# Mutating an antibody Fv against a blue light sensor protein

The target, a blue light sensor protein from the Telluria group, possibly one domain of it: MSINQLVYVSQAVRKMSVDDLRDIHAQARSNNELVDVTGSLFYNGGWFLQVLEGPAPTLSKLYQKIERDPRHKNSRVLYNEPASFRTFPRWNMNMTNLDERQADKYDELVEVMEAVRANRKIGSASPAVTLLKIFKG

The starting Fv: VH: DVQLQESGPSLVKPSQTLSLTCSVTGDSVEYQGWSWIRKFPGNRLEYMGYVSGLGDTEYNPSLKSRISITRDTSKNQYYLDLNSVTTEDTATYYCANLQLDYWGQGTLVTVSA VL: DIVLTQSPATLSVTPGNSVSLSCRASQSVRDFLHWYQQKSHESPRLLIKAASVLESGIPSRFSGSGSGTDFTLSINSVETEDFGMYFCQQLLDPPDTFGGGTKLEIK

This is the structural model for those sequences.
Amino acid sequence: MSINQLVYVSQAVRKMSVDDLRDIHAQARSNNELVDVTGSLFYNGGWFLQVLEGPAPTLSKLYQKIERDPRHKNSRVLYNEPASFRTFPRWNMNMTNLDERQADKYDELVEVMEAVRANRKIGSASPAVTLLKIFKG
Amino acid sequence: DVQLQESGPSLVKPSQTLSLTCSVTGDSVEYQGWSWIRKFPGNRLEYMGYVSGLGDTEYNPSLKSRISITRDTSKNQYYLDLNSVTTEDTATYYCANLQLDYWGQGTLVTVSA
Amino acid sequence: DIVLTQSPATLSVTPGNSVSLSCRASQSVRDFLHWYQQKSHESPRLLIKAASVLESGIPSRFSGSGSGTDFTLSINSVETEDFGMYFCQQLLDPPDTFGGGTKLEIK
């Protein structure tokens, strides 16, 4: 079974409100269940980082809708590669707000977000690859 | 500081193809979305279409049989081709990023015999 | 296609006074609406995103409000640099469409 993993970053247009978070989550759940897409959405300091997993044509159509959503800007693809498994197979587009930090693996995710904002690698790896490794094991 | 610059002919004859180039500096055309917009005489704006950060395109249905938007990541450029033009295609053409917060200066293209 | 109707077509104002520009959509666009300014011989300039979010670098005298079908761009204490054309754009239902514009001119 062939899927892609798509990772993208974008900037929030304004400080996130409860209604904004609710809307993003509700729409992501609806679209993902209908089109066989899984993933996770991370928010930190005015930036979104999202993983989408599913068939490549499906991700393309979904990303066109996401890319145009006025609640964020400067959307940039960080990673889009074939994979034989899903990193988030049980996640129905759960959103994680890293501003309300917890100690464990979320410290590593904040480092990923900082590297994305700085447009730098983490060691020799891209931030997107680092993100996917955090949740693989 | 992203900058966009349109280039191409200022005069095109009816039935020909209008071809424009947008040169991007300060950022990459790869992995982001890029748009073409035109402004007709009389201040009417029309969104023509875009190429997505994944390389897919979406076009205004009024143009979909005639329009092509492509990119060349090695030159850091993206392009507009509009086939079979008529005098109704006379307009100022703008390239812009997908979110329309960065625009080129615009280039007037006149279609006349 | 969603039609955006802007009114008035022309608005004359003395600098220092406040104005409101209207954009009405033929069907709900939720808050998927942007506002642009275009001065003569310049490219459009994004002012307001998502009906009400001020773009970085835009003076705070500009504000946007509304949702659904009725939207307003407000300029408090108009300055001489504010004269020009103003357009709204909807982004909810493809194809994206623009309003016909409001010309803001000196009284």

The site ran from a target helix (Ser60, Tyr63, Gln64, Glu67, Arg68) through a loop (Asp69 to Ser75) into a strand (Arg76, Val77, Leu78), with Leu6, Val13, Arg14 and Asn80 nearby. Antibody residues carry a VH or VL label and are numbered sequentially along each chain; unlabelled residues are the target's. All structures and outcomes here were predicted by a model, so real binding may differ.

## 1. CDR-H2, position 54

VH Leu54Phe ranked far worse than the start. The leucine had nestled against Leu6, Tyr63, Val77 and Asn80, and phenylalanine left the model unable to place the antibody reliably. This largely hydrophobic patch may lack room for a ring.

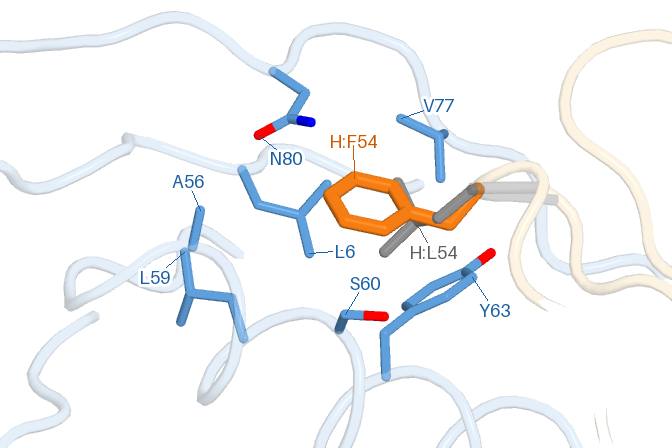
VH Leu54Phe near Leu6, Tyr63, Val77 and Asn80, with the old side chain gray, the new one orange and target residues blue. Each close-up shows one of several predicted models, with close polar atoms joined by dashes; a bond that most other predictions lack is treated as absent in the text.

## 2. All three VH loops and CDR-L1

VH Gly33Ala + VH Ser52Asp + VH Gln99Asn + VL Asp31Asn came out far behind the start, with no dependable complex. VH Gln99 had hydrogen-bonded to Glu67's backbone, which the shorter asparagine might not reach. The new aspartate also risked repelling Glu67, but neither cause was isolated.

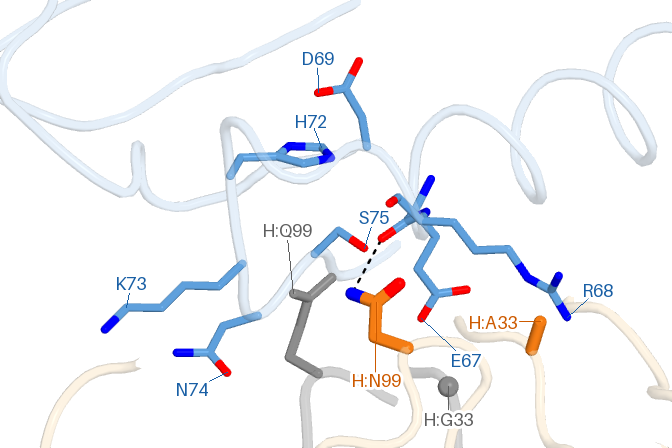
VH Gln99Asn and VH Gly33Ala beside Glu67 and Lys73.

## 3. CDR-H2, H3, L1 and L2

VH Ser52Ala + VH Leu98Trp + VL Phe32Val + VL Glu55Gly also ranked far worse, its binding mode uncertain. VH Leu98 had rested on Glu67 and Arg68, and VL Phe32 on Pro70. Crowding the helix while uncovering the proline could explain it.

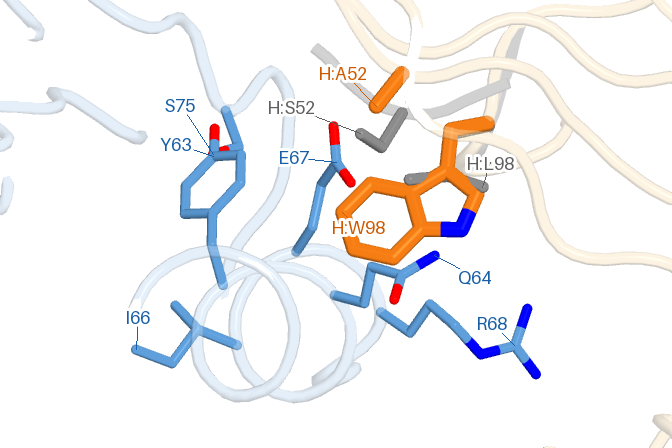
VH Leu98Trp and VH Ser52Ala near Glu67 and Arg68, overlaid on the earlier pose.

## 4. CDR-H1, position 32

VH Gln32Lys came out ahead and became the best design so far. Like the glutamine, the lysine lay against Arg76, now putting two positive charges together. VH Asp27 lost its salt bridge to Arg76 and VL Val53 left Arg14, while VL Leu91 gained a backbone hydrogen bond to Arg68. These contacts did not clearly explain the gain.

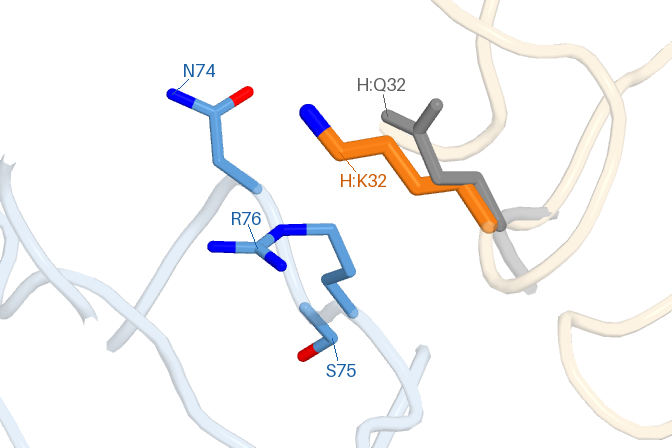
VH Gln32Lys beside Asn74, Ser75 and Arg76.

## 5. CDR-H2, position 53

With VH Gly53Pro, the design ranked far worse. The glycine's backbone had hydrogen-bonded to Glu67; proline yielded no trustworthy complex. Its ring adds bulk and restricts the backbone, probably where the loop needed to stay small and flexible.

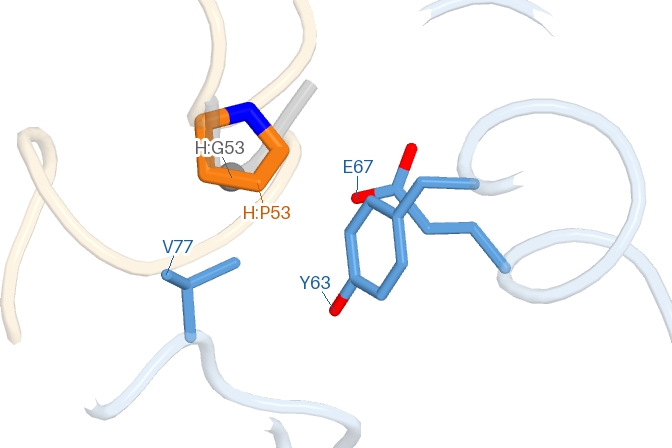
VH Gly53Pro near Tyr63, Glu67 and Val77.

## 6. CDR-H1, H2 and L1

VH Tyr31Asn + VH Lys32Glu + VH Ser52Asp + VL Asp31Asn fell far behind the best design so far. VH Tyr31 had paired with Val77's backbone, and VH Lys32 had touched Arg76. Although glutamate should complement that arginine, no convincing complex emerged. The aspartate near Glu67 was again only a suspect.

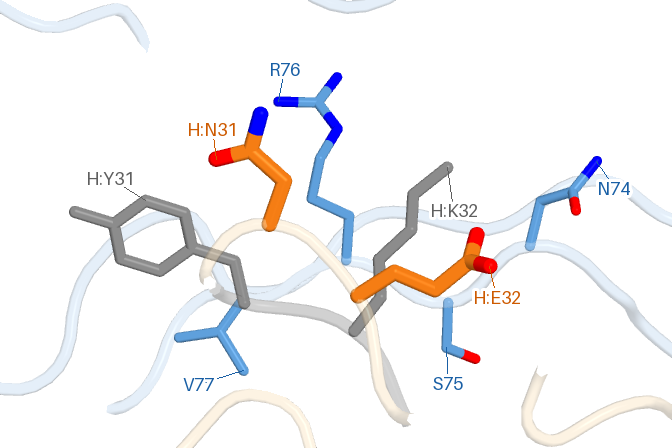
VH Tyr31Asn and VH Lys32Glu near Arg76 and Val77, overlaid on the earlier pose.

## 7. CDR-H2 and L1

VH Tyr50Asp + VH Gly53Ser + VH Asp56Glu + VL Phe32Lys ranked far worse. The original residues had contacted Arg68, Glu67, Ser60 and the Asp69–Pro70 pair, respectively. The variant's placement was unresolved, perhaps because charges had replaced two aromatic surfaces.

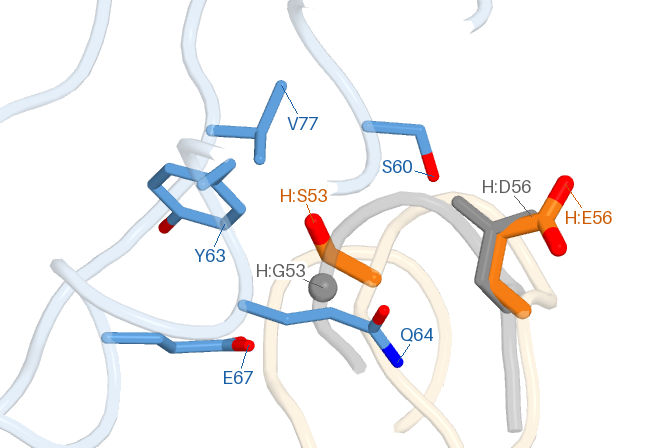
VH Gly53Ser and VH Asp56Glu near Ser60 and Glu67, overlaid on the earlier pose.

## 8. CDR-L1, position 32

VL Phe32Leu came out behind. The phenylalanine had covered Asp69 and Pro70, whereas leucine reached only Pro70, and VL Leu91's hydrogen bond to Arg68 disappeared. The broader ring seemed to fit this loop better.

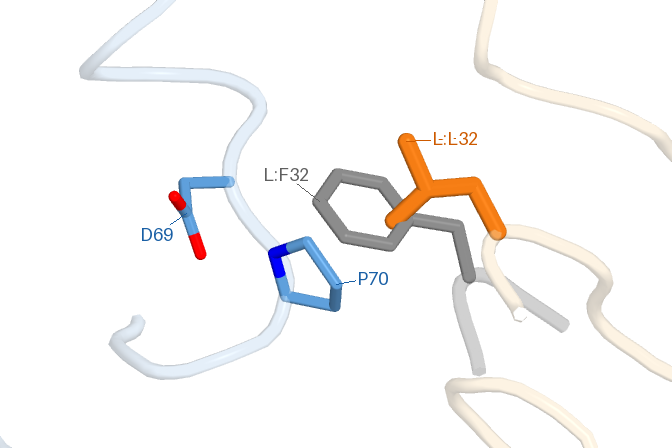
VL Phe32Leu beside Asp69 and Pro70.

## 9. CDR-H2, position 52

The ranking was far worse for VH Ser52Arg. Serine had only grazed Gln64 and Glu67. Arginine offered a charge complementary to Glu67, yet the model found no reliable arrangement, suggesting that it was too long for the space.

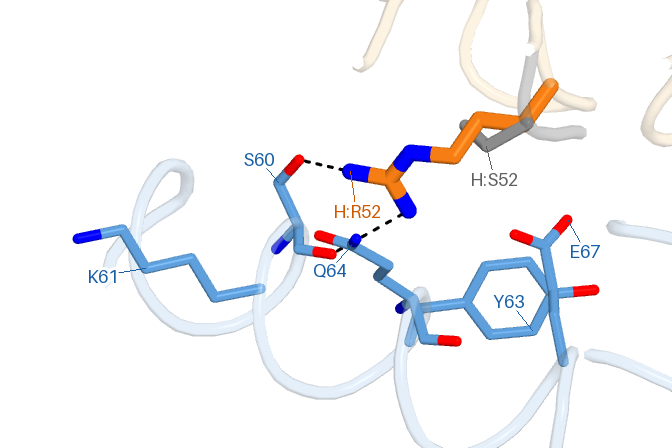
VH Ser52Arg near Tyr63, Gln64 and Glu67.

## 10. CDR-H1, H2 and L1

VH Tyr31Asn + VH Asp56Ile + VL Arg30Leu + VL Phe32Ile ranked worse. VH Asn31 kept the backbone pairing with Val77, VH Ile56 traded a hydrogen bond to Ser60 for contact with Gln64, and VL Leu30 made no lasting contact. VL Ile32 lost Asp69, echoing variant 8. Hydrogen bonds from VH Gln99 to Glu67 and VL Leu91 to Arg68 also went, plausibly weakening the hold on the helix.

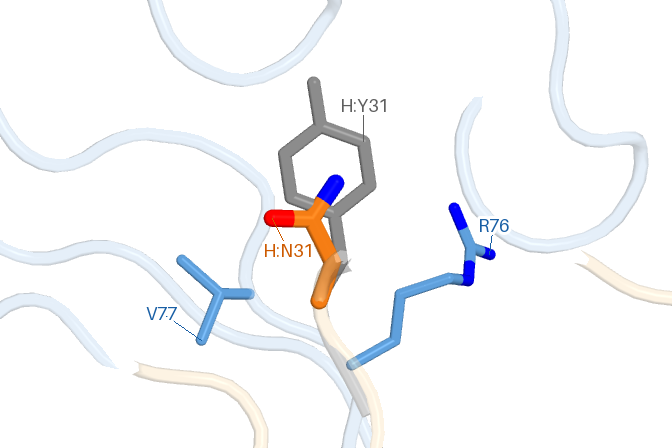
VH Tyr31Asn beside Arg76 and Val77.

## 11. CDR-H1, position 31

VH Tyr31Gln ranked better and was carried forward. Glutamine preserved the backbone pairing with Val77, added a side-chain hydrogen bond to that residue's backbone and leaned on Arg76. VH Gln99 also gained a bond to His72's backbone. A long, flexible amide appeared well suited to the strand's exposed edge.

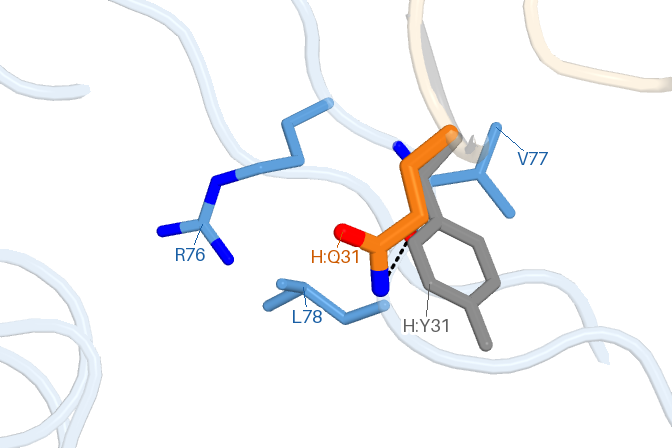
VH Tyr31Gln along Arg76, Val77 and Leu78.

## 12. CDR-H2, position 52

VH Ser52Asn ranked about level, so it was not adopted here. Unlike serine, asparagine pressed against Tyr63 and Glu67 and hydrogen-bonded to the latter, as did VH Tyr50. However, VH Gly53 lost its bond to Glu67, and VH Gln99 its bonds to the Asp69 and His72 backbones. Gains and losses apparently cancelled.

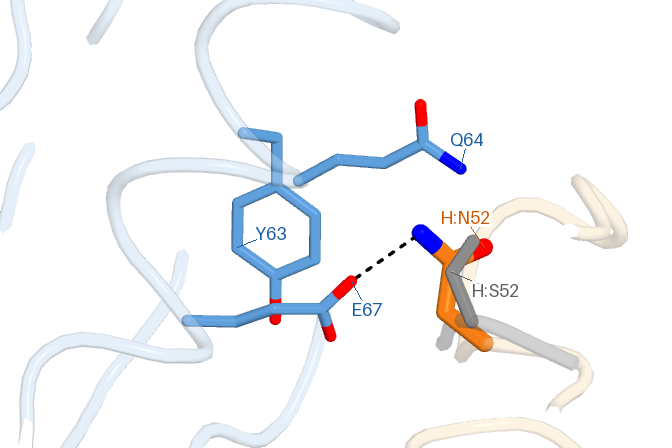
VH Ser52Asn near Tyr63, Gln64 and Glu67.

## 13. CDR-H1, H2 and L1

VH Gly33Asn + VH Ser52Asp + VH Gly53Phe + VL Phe32Tyr came out far behind, without a credible docking. Both glycines had hydrogen-bonded to Glu67 through their backbones, so bulk and negative charge there may have been disruptive. The tyrosine, facing Pro70, could not be judged separately.

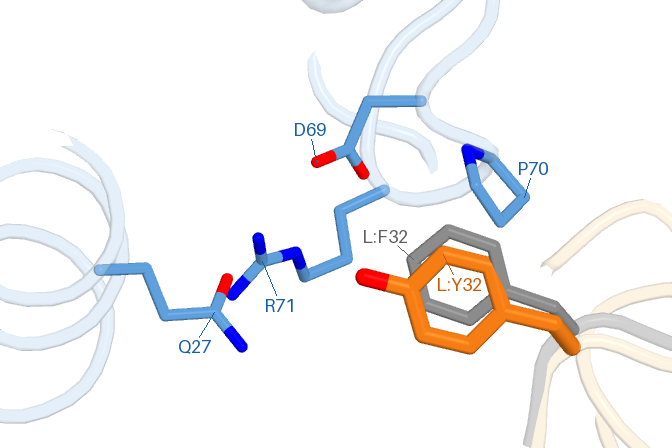
VL Phe32Tyr near Asp69, Pro70 and Arg71, overlaid on the earlier pose.

## 14. CDR-H2 and L3

VH Ser52Asn + VH Asp56Ile + VL Asp93Glu + VL Pro94Leu came out ahead, and all four mutations were kept. VH Asn52 again bonded to Glu67 as VH Gly53 let go. VH Ile56 gave up the Ser60 hydrogen bond, but VH Leu54 reached Ser60 and VH Tyr50 bonded to Gln64. VL Leu94 lay against Arg68, which proline had only brushed, while VL Glu93 hardly reached it. Since VH Ser52Asn alone had been neutral, the gain probably needed at least one of its companions.

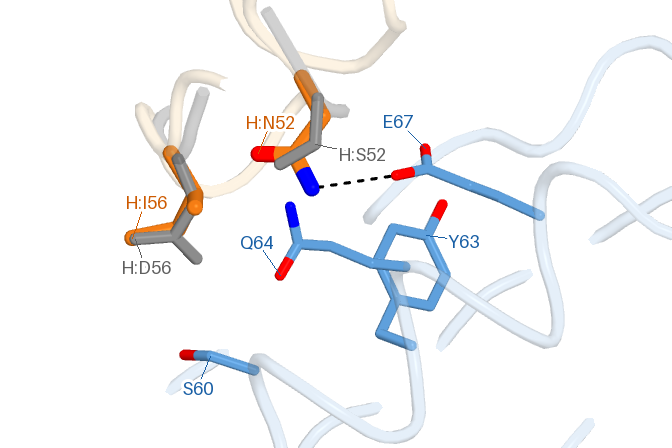
VH Ser52Asn and VH Asp56Ile facing Ser60, Gln64 and Glu67.

## 15. CDR-L1, position 31

VL Asp31Asn left the ranking essentially unchanged and was set aside. Both side chains merely skimmed Pro70. VL Arg30 no longer sat near the like-charged Arg71, to no evident benefit.

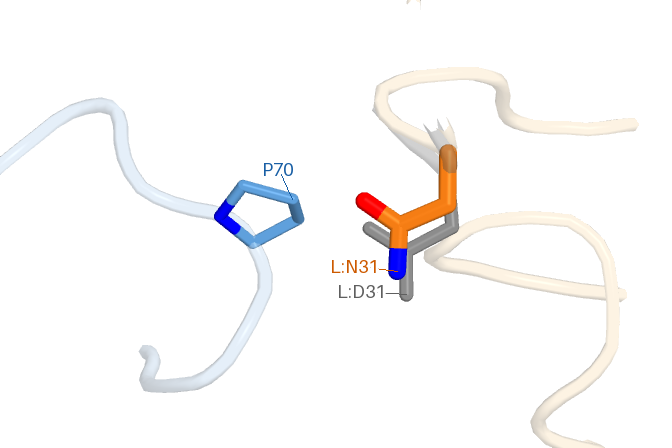
VL Asp31Asn near Pro70.

## 16. CDR-H2, position 53

VH Gly53Asp ranked far worse, and the model could not settle on a complex. By now the glycine made only glancing contact, with Val77. As with proline, lack of room or backbone strain seemed likely, perhaps compounded by repulsion from Glu67.

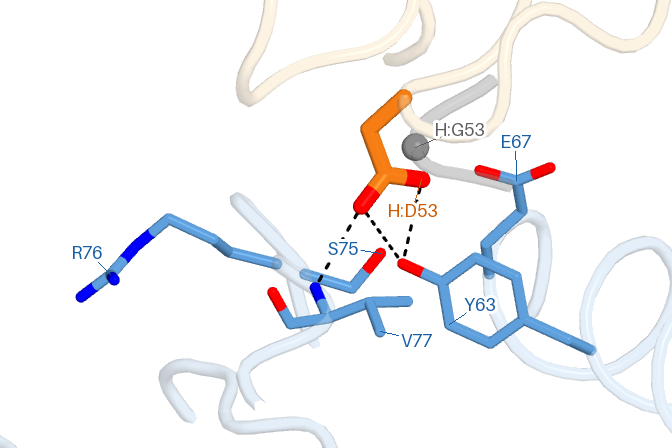
VH Gly53Asp near Tyr63, Glu67 and Val77.

## 17. CDR-H3, L1 and the VL framework

VH Asn97Gln + VH Leu98Glu + VL Asp31Ile + VL Lys49Arg roughly tied with the best design so far and was not kept. VH Gln97 gained a hydrogen bond to Asn74, VL Ile31 met Arg71, and VH Asp27 regained its Arg76 salt bridge. But VH Glu98 sat against Glu67, and VL Arg49, still on Val13, approached Lys73. These like-charge pairings may have offset the gains.

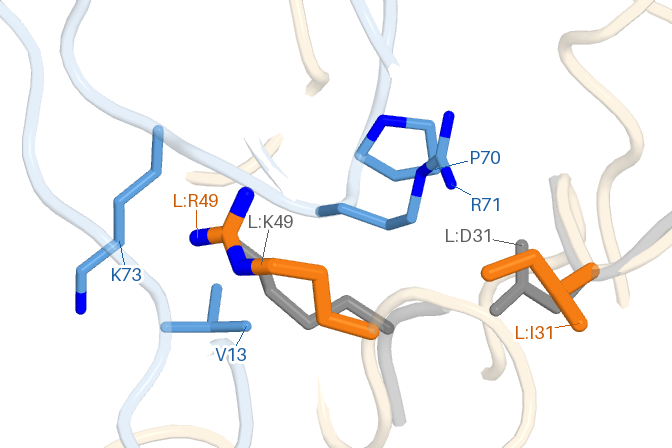
VL Lys49Arg and VL Asp31Ile near Val13, Arg71 and Lys73.

## The resulting design

Variant 14 was the best overall, ranking far better than the start with a confidently predicted interface. It carried VH Tyr31Gln + VH Gln32Lys + VH Ser52Asn + VH Asp56Ile + VL Asp93Glu + VL Pro94Leu.

Its sequence: VH: DVQLQESGPSLVKPSQTLSLTCSVTGDSVEQKGWSWIRKFPGNRLEYMGYVNGLGITEYNPSLKSRISITRDTSKNQYYLDLNSVTTEDTATYYCANLQLDYWGQGTLVTVSA VL: DIVLTQSPATLSVTPGNSVSLSCRASQSVRDFLHWYQQKSHESPRLLIKAASVLESGIPSRFSGSGSGTDFTLSINSVETEDFGMYFCQQLLELPDTFGGGTKLEIK

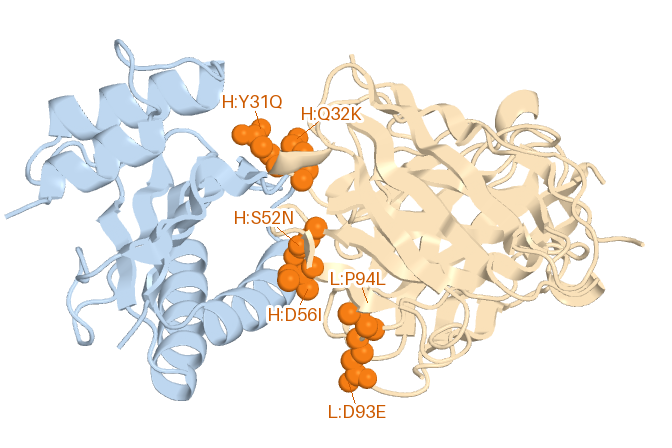
The final complex, target pale blue and antibody pale orange, with side chains that differ from the start as orange spheres.

## What this target wants

Along the strand, the predictions favored glutamine at VH 31, bonding to Val77's backbone, and, less intuitively, lysine at VH 32 beside Arg76. They preferred leucine at VH 54 for the Leu6–Tyr63–Val77 patch, glycine at VH 53, and phenylalanine at VL 32 over Asp69 and Pro70.

The modelled hold on the helix and following loop combined neutral hydrogen bonders (VH Tyr50 to Gln64, VH Asn52 to Glu67, VH Gln99 to the target backbone) with VL Leu94 and a VL Asp96 salt bridge at Arg68. Those residues' individual importance remained unproven.

The predictions argued against a bulky ring at VH 54, replacing the glycine at VH 53, arginine at VH 52 and a smaller side chain at VL 32. Aspartate at VH 52 appeared only in variants that ranked far worse, though never alone, so it also seems best avoided.